The target was RNA pyrophosphohydrolase.

Target sequence: MANFKPYDERPYRPCVGIMVFNNNGLVFSGKRVDNPNNAWQLPQGGIDEGETVVEAGYRELMEETSITSVDYIAEYPDWINYDVPHNLADKLWQGQFRGQSQKWILFNFNGQDNEINIHTSHPEFVEWQWTNPLELTNKAIYFKKDVYEKINHVFLPIISDFIN

Starting nanobody, numbered sequentially along the chain: QVQLQESGGGLVQAGGSLRLSCAASGSIYDIILAGWYRQAPGKQREFVAISLKKRIFYAGSVKGRFTISRDNAKNTVYLQMNSLEPEDTAVYYCNVIAGPRRYWGQGTQVTVSA

The predicted pose of the binder on its target:
């Protein structure tokens, strides 16, 4: 029996988002196979009960990409909400949420690319690349474009200062 | 603000065991990640084991042989190393993340003779 609230009454799912940049100023992005458009995205995942945002950031990054060689640089100051289309929202998260509320973390990658491994026990990505962060909005699914624009506005100057 | 002191390294024959300890002191609040890395001569530092509150990760080369654990009352992180191989020879570094900052120990030498 479905026990779902009307979409407009559903809460947002708490989520951590992760931007990882290398010393060339490019960011990790992955291509999802389960997305209708095979869109590219940054690593992200739900925050578990009792977990801080930073704990969830390290856990989700390791789970999705096997990346361990990162240093914490910054957090986006606010939670960013995005809605998911009604039809997709009914299919995701057992219909419990209207979208996600995300706290974004900026990490610097200081390892070697051979540590990156997306062939994990529960794969999220089928392909990965170091990507120009300004191109993410064109590669992302449409309802995430504003999220990536907001985080770029804050994080890109920080990345630029870090590298120079 | 956080100091890490490693112990338990040494020389051991292949097939043997060692237990590394890493005692954390100073302003130790909210350790969110504790781990061990290693660096063999001429190689890059590599992850060995990482403990988060709800997950433990091991490098493939040590899985099943090494066990990371924590004693929160003593602020100490352990690495139990069993079935040691010559390829495990390296300097082993303790690592913690407390708040937003990462801290490293000075390293302890582990040498596994054939």
């Amino acid at each position: 029996m479905a026990n779902f609230k009307p979409y407009d009454e559903r809460p947002y799912r708490p989520c951590v988002g992760i931007m990882v940049f290398n010393n060339n100023g490019l960011v990790f992005s992955g291509k999802r196979v389960d997305n209708p458009n095979n869109a590219w995205q940054l690593p992200q995942g739900g925050i578990d009960e009792g977990e801080t945002v930073v704990e969830a950031g390290y856990r989700e990054l390791m789970e999705e990409t096997s990346i361990t060689s990162v240093d914490y640089i910054a957090e986006y100051p606010d939670w960013i909400n995005y809605d998911v289309p009604h039809n997709l929202a009914d299919k995701l998260w057992q219909g419990q949420f209207r979208g996600q509320s995300q706290k974004w973390i900026l990490f610097n990658f200081n390892g070697q690319d051979n540590e990156i491994n997306i062939h994990t026990s529960h794969p999220e990505f089928v392909e990965w690349q170091w990507t120009n962060p300004l191109e993410l909005t064109n590669k992302a699914i449409y309802f995430k474009k504003d999220v990536y624009e907001k985080i770029n506005h804050v994080f890109l100057p920080i990345i630029s200062d870090f590298i120079n | 603000q956080v100091q890490l002191q490693e112990s338990g390294g040494g020389l051991v024959q292949a097939g043997g065991s060692l237990r590394l300890s890493c005692a954390a002191s100073g302003s130790i609040y909210d350790i969110i990640l504790a781990g061990w890395y290693r660096q063999a001569p001429g190689k890059q530092r590599e992850f060995v084991a990482i403990s988060l509150k709800k997950r433990i990760f091991y490098a493939g080369s040590v899985k099943g042989r090494f066990t990371i654990s924590r004693d929160n009352a003593k602020n100490t992180v352990y690495l139990q190393m069993n079935s040691l191989e010559p390829e495990d020879t390296a300097v082993y570094y303790c690592n913690v993340i407390a708040g937003p900052r990462r801290y490293w120990g000075q390293g302890t030498q582990v040498t596994v003779s054939a």

All structures and binding effects described here were computed, and would need to be confirmed by experiment.

The first candidate, with tyrosine in place of Arg102 in the binder's CDR3, was predicted to bind far more weakly than the parent sequence, meaning the best design up to that point. The arginine had formed a salt bridge with target Asp71 and a hydrogen bond to the backbone of target Val70. No reliable pose emerged for the candidate, but a neutral phenol cannot supply that charge pairing.

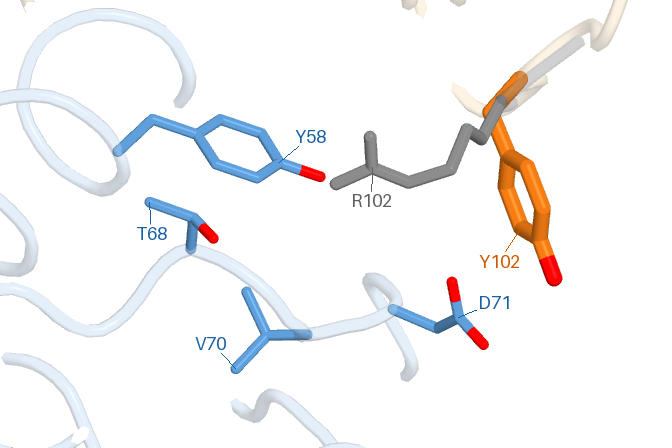
Tyrosine in place of Arg102, overlaid on the parent pose near target Val70 and Asp71, with the old side chain gray, the new one orange and target residues blue. The close-ups each come from a single predicted structure, whose polar contacts are dashed; the text goes by what most predictions agree on, which may be fewer bonds.

Asparagine in place of Ile32 in CDR1, together with tyrosine in place of Leu52 in CDR2, sharply reduced predicted binding. Ile32 had rested against Val54, Glu55 and Tyr58 of a target helix, and Leu52 against Tyr58 and Arg59. The candidate could not be placed with confidence. Added polarity at one position or added bulk at the other may have spoiled this packing.

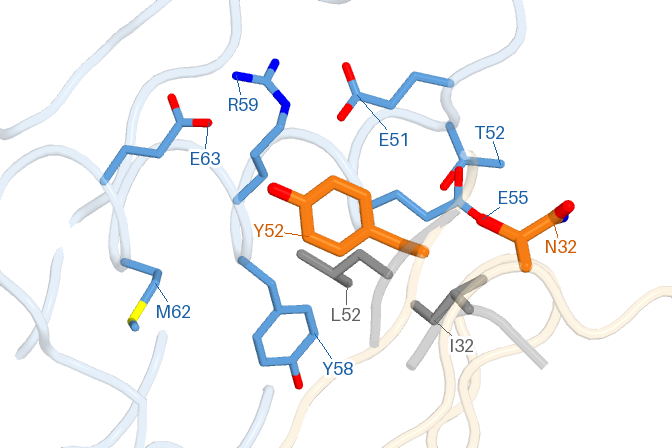
Asparagine in place of Ile32 and tyrosine in place of Leu52, with target Glu55, Tyr58 and Arg59.

The candidate carrying arginine in place of Leu52 and leucine in place of Lys53 was modelled as a much weaker binder than the parent sequence. Lys53 had lain against target Glu55, forming a salt bridge with it, and had hydrogen-bonded to the backbone of target Gly50. The new pose was uncertain, but moving the positive charge plausibly took it from an acidic partner toward target Arg59.

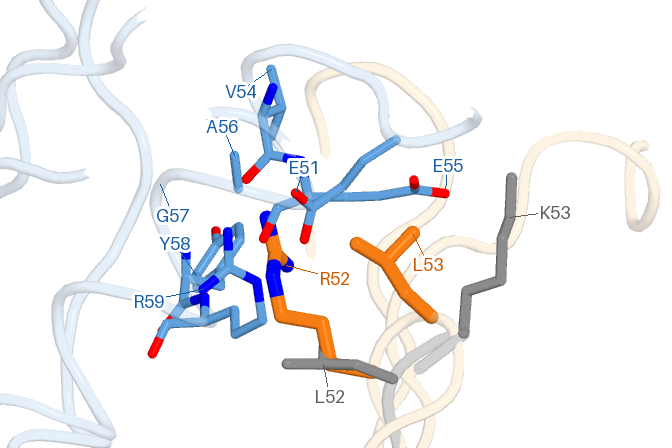
Arginine in place of Leu52 and leucine in place of Lys53, overlaid on the parent pose near target Glu55, Tyr58 and Arg59.

With tyrosine in place of Ile32 alone, predicted binding deteriorated greatly. The tyrosine still touched target Glu55 and gained hydrogen bonds to its backbone and to target Glu51, but gave up target Val54 and Tyr58. Elsewhere, binder Phe47 left target Thr68, binder Leu52 left target Tyr58, and binder Arg102 lost its salt bridge, while binder Arg55 approached the like charge of target Arg59. The larger ring seemed to unsettle more than its hydrogen bonds repaid.

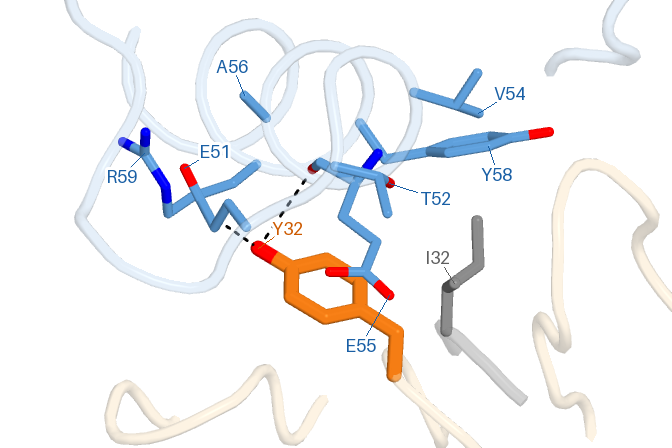
Tyrosine in place of Ile32, with target Glu51, Val54, Glu55 and Tyr58.

In silico, methionine in place of Arg102 lowered affinity steeply, and no dependable pose was found. Methionine is long and flexible like arginine, but offers neither a charge for target Asp71 nor a side-chain donor for the backbone of target Val70. Reach alone therefore appeared insufficient.

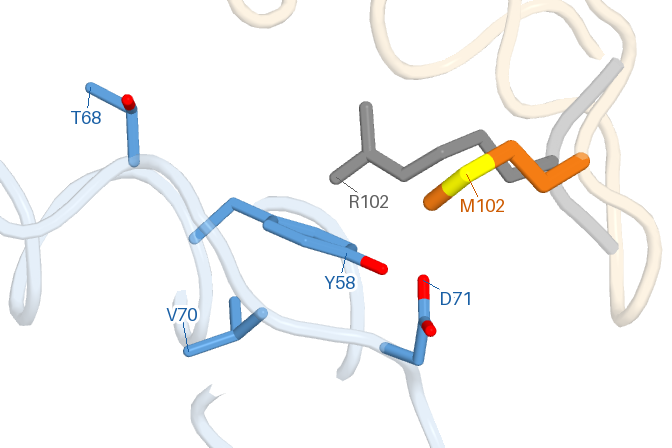
Methionine in place of Arg102, superimposed on the parent pose beside target Thr68, Val70 and Asp71.

With threonine in place of Arg102, the complex was expected to form far less readily, and its geometry remained unresolved. Threonine can donate a hydrogen bond, but its short, neutral side chain probably could not reproduce the links to target Val70 and Asp71.

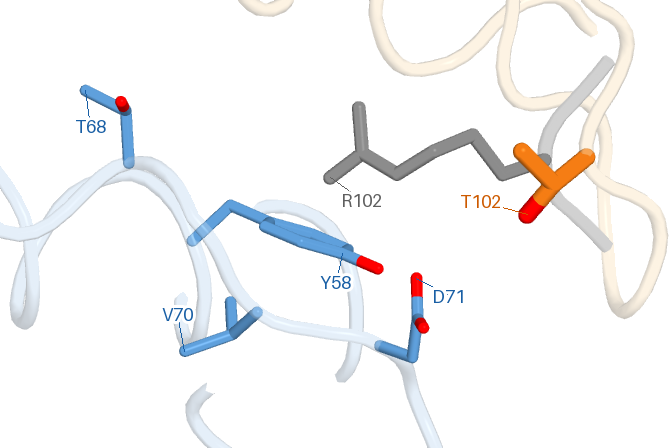
Threonine in place of Arg102, laid over the parent pose with target Thr68, Val70 and Asp71.

Against the parent sequence, the candidate with asparagine in place of Ile32 and glutamate in place of Leu52 was predicted to bind much more weakly. Both aliphatic side chains that had met target Tyr58 became polar, and no trustworthy pose resulted. Glutamate might in principle have paired with target Arg59, but any such attraction apparently failed to offset the lost hydrophobic surface.

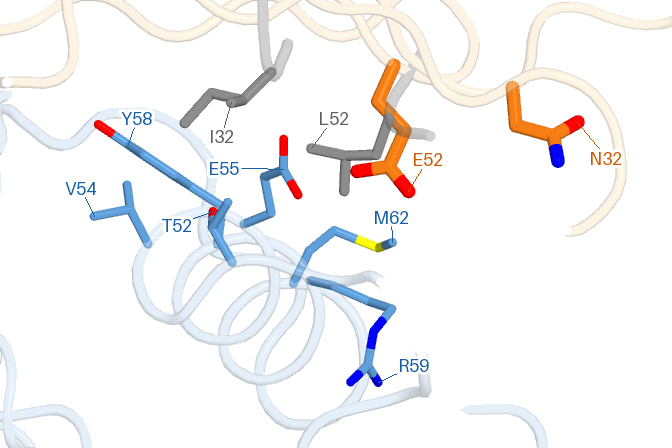
Asparagine in place of Ile32 and glutamate in place of Leu52, with target Val54, Tyr58 and Arg59.

Aspartate in place of Arg55 in CDR2 reduced predicted binding. The arginine had lain along target Arg59 and formed a salt bridge with target Glu63. Aspartate paired with Arg59 instead, but sat near the target's acidic Asp48, Glu51 and Glu63, whose repulsion probably outweighed that gain. Binder Leu52 also lost contact with target Tyr58, and binder Arg102 lost its hydrogen bond and salt bridge.

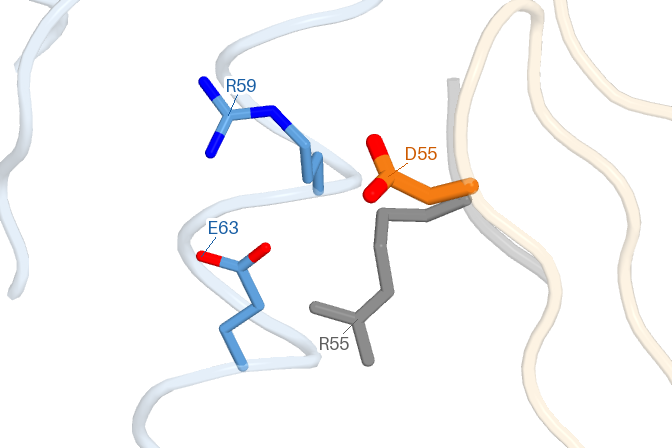
Aspartate in place of Arg55, with target Arg59 and Glu63.

The candidate with threonine in place of Ile97 in CDR3 was computed to be a weaker binder than the parent sequence. Both side chains met target Tyr58, so the contacts alone did not explain the difference. The smaller, more polar threonine may have covered the aromatic ring less well.

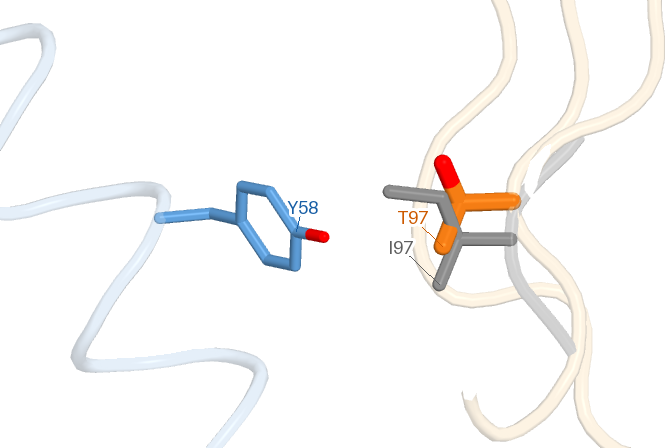
Threonine in place of Ile97, beside target Tyr58.

With leucine in place of both Ile50 and Phe57 in CDR2, modelled binding deteriorated severely. Ile50 had contacted target Met62 and Thr68, and Phe57 target Met62 and Glu63. The candidate had no convincing pose. Since both replacements were hydrophobic, the surface around Met62 seemed sensitive to shape, although neither change could be blamed individually.

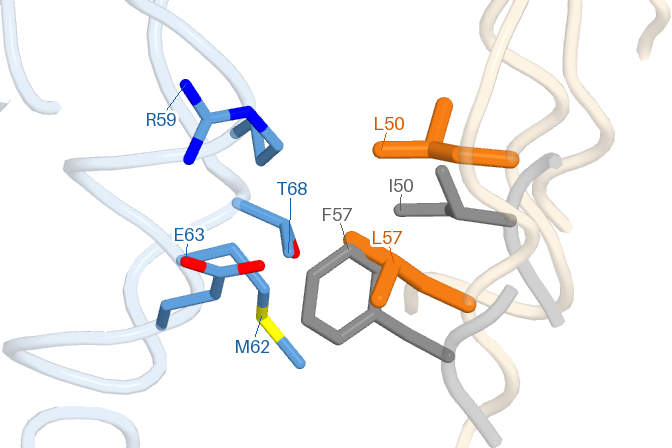
Leucine in place of both Ile50 and Phe57, with target Met62, Glu63 and Thr68.

In silico, aspartate in place of Leu52, combined with leucine in place of Ile97, greatly lowered affinity. Both original residues had leaned on target Tyr58, and the new arrangement could not be established. A carboxylate is costly to bury beside an aromatic ring, but the altered branching at binder position 97 could also have contributed.

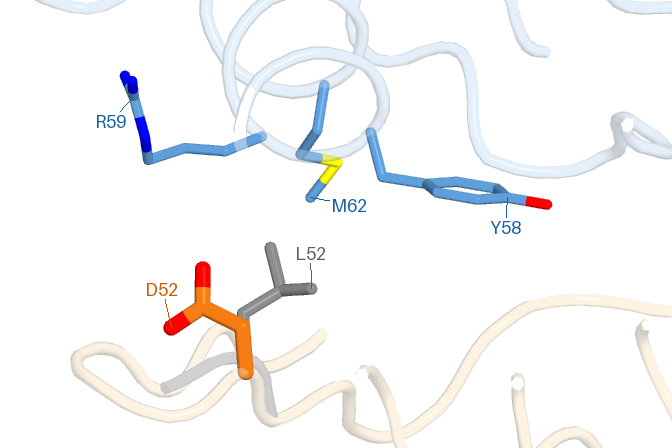
Aspartate in place of Leu52, with target Tyr58, Arg59 and Met62.

With valine in place of Ile50 and serine in place of Arg55, the complex was expected to form less readily. Valine kept the contact with target Met62 but no longer reached target Thr68. Serine only grazed target Arg59 and Glu63, and the salt bridge to the latter was gone. Either shortening might have accounted for the decline, and the starting design remained the parent sequence.

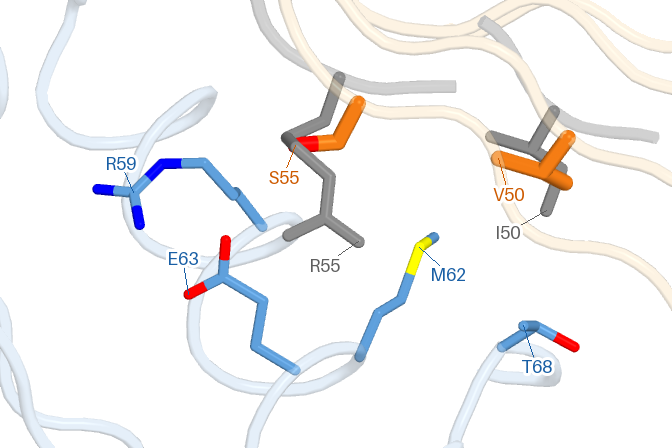
Valine in place of Ile50 and serine in place of Arg55, with target Arg59, Met62, Glu63 and Thr68.

The candidate with aspartate in place of Arg102 was predicted to bind far more weakly than the parent sequence, and could not be positioned reliably. A short acid would presumably repel target Asp71, which the arginine had attracted. Neutral replacements had also fared badly, however, so loss of the arginine's interactions was the simpler common explanation.

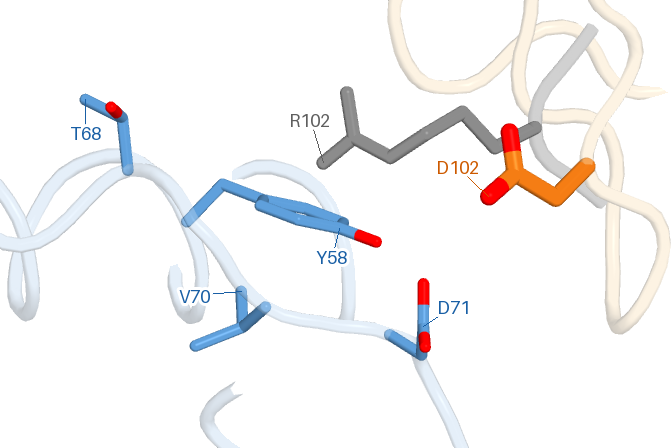
Aspartate in place of Arg102, overlaid on the parent pose near target Val70 and Asp71.

Valine in place of Ile32, together with isoleucine in place of Leu52, boosted predicted binding. Valine preserved the contacts with target Val54, Glu55 and Tyr58, while isoleucine kept target Tyr58 and Arg59 and added Glu55. Binder Arg55 gained a salt bridge to target Asp48 and kept the one to Glu63, although it no longer packed against Glu63 and came near the like charge of target Arg59. Binder Lys54 lost its hydrogen bond to the backbone of target Glu49. Modest reshaping that kept both positions aliphatic may have seated the loops better on the helix. Neither replacement was tested alone, and both were carried forward in the new parent sequence.

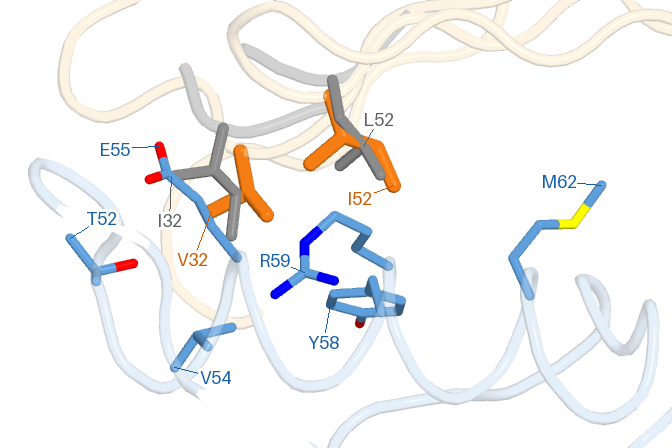
Valine in place of Ile32 and isoleucine in place of Leu52, with target Val54, Glu55, Tyr58 and Arg59.

The candidate with phenylalanine in place of Arg55 and arginine in place of Ile97 was modelled as a much weaker binder than this parent sequence. It adopted a different pose, in which the phenylalanine lay against target Thr68 and the new arginine scarcely reached target Glu55. Losing the salt bridges to target Asp48 and Glu63, the isoleucine's packing against target Tyr58, or both, probably undermined the earlier arrangement.

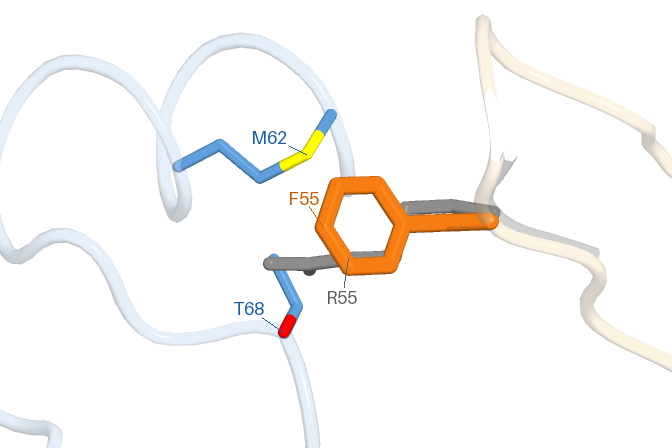
Phenylalanine in place of Arg55, with the parent binder laid onto the new pose near target Met62 and Thr68.

With histidine in place of Pro100 in CDR3, predicted binding improved. Both residues rested against target Tyr72, and binder Lys53 lost its hydrogen bond to the backbone of target Gly50, so the contacts offered no clear reason for the gain. The imidazole may have suited the tyrosine ring better, or removing proline may have relaxed the loop. His100 joined Val32 and Ile52 in the parent sequence.

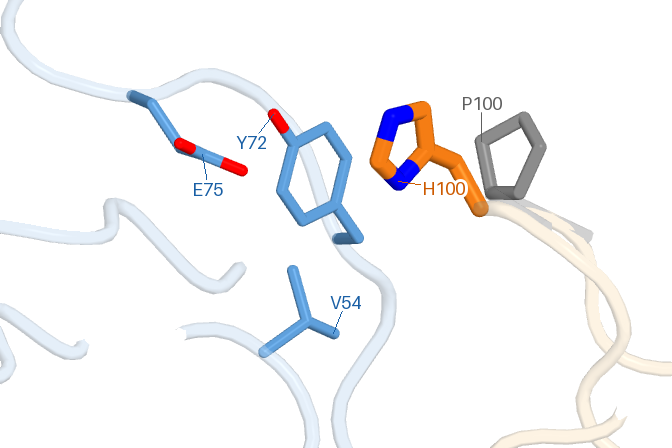
Histidine in place of Pro100, with target Val54, Tyr72 and Glu75.

In silico, phenylalanine in place of Arg102 caused a large fall in affinity and left the pose in doubt. In this parent sequence, the arginine hydrogen-bonded to the backbones of target Thr68 and Val70 and paired with target Asp71. A nonpolar ring can do none of this, which probably explained the loss.

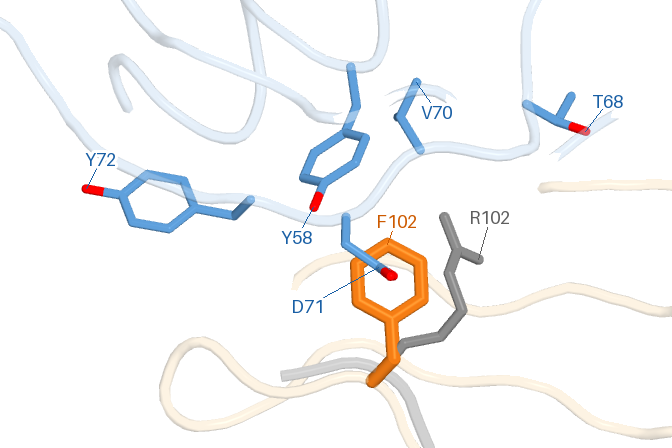
Phenylalanine in place of Arg102, superimposed on the parent pose with target Thr68, Val70 and Asp71.

With tyrosine in place of Val32 and tryptophan in place of His100, the complex was expected to form far less readily. The valine had fitted against target Val54, Glu55 and Tyr58, and the histidine against target Tyr72, but no credible pose accommodated the larger rings. Tyrosine at position 32 had already been unfavorable alone, making it a plausible cause and leaving the tryptophan's effect unknown.

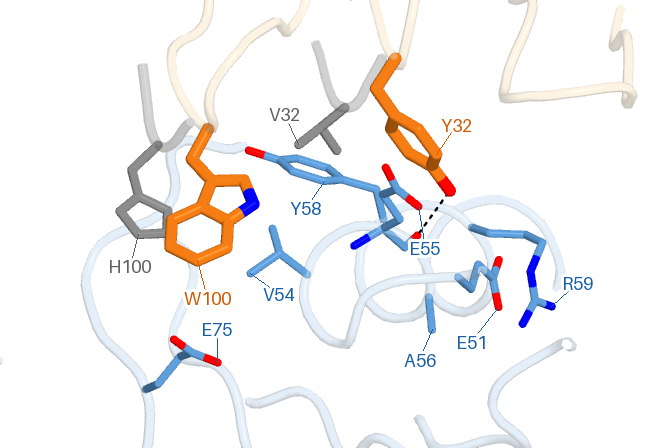
Tyrosine in place of Val32 and tryptophan in place of His100, with target Val54, Glu55, Tyr58 and Glu75.

The best design overall carried valine in place of Ile32, isoleucine in place of Leu52 and histidine in place of Pro100. It was predicted to bind far better than the starting nanobody, and its interface was modelled with confidence.

Final sequence: QVQLQESGGGLVQAGGSLRLSCAASGSIYDIVLAGWYRQAPGKQREFVAISIKKRIFYAGSVKGRFTISRDNAKNTVYLQMNSLEPEDTAVYYCNVIAGHRRYWGQGTQVTVSA

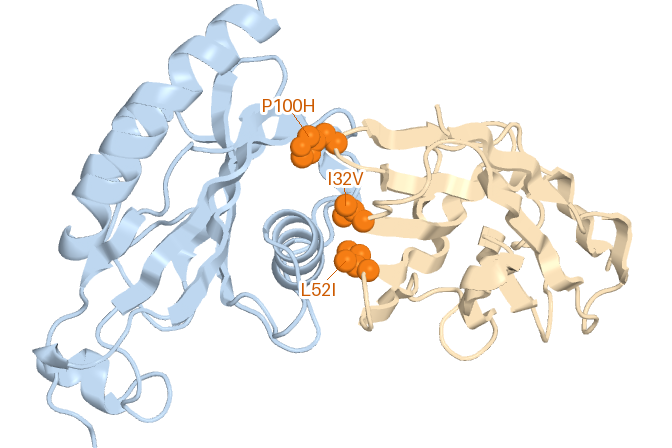
The whole final complex, with the target pale blue, the binder pale orange and the changed side chains Val32, Ile52 and His100 as orange spheres.

Taken together, the predictions favored a binder that covered the target helix with closely fitting hydrophobic side chains. Binder Val32, Leu33, Ile52 and Ile97 gathered around target Tyr58, with compact, beta-branched aliphatic residues faring best at positions 32, 52 and 97. Binder Phe47, Ile50 and Phe57 covered target Met62, and histidine was preferred to proline at position 100, against target Tyr72. The binder's framework residues Tyr37 and Gln44 hydrogen-bonded to target Thr68 and Gln112 respectively, although their importance, like that of Leu33 and Phe47, was never tested.

Around this core, the predictions favored long, positively charged side chains facing the target's acids. The clearest case was binder Arg102, which joined target Asp71 and the nearby backbone and tolerated none of the replacements tried. Binder Arg55 paired with target Asp48 and Glu63, and binder Lys53 with target Glu55, though the lysine was changed only in combination. The changes to avoid, on these predictions, were removal of those positive charges, an acid at position 55, a bulky ring at position 32 and polar residues in the cluster around target Tyr58. New hydrogen bonds or salt bridges did not rescue candidates that gave up established packing and the Arg102 salt bridge.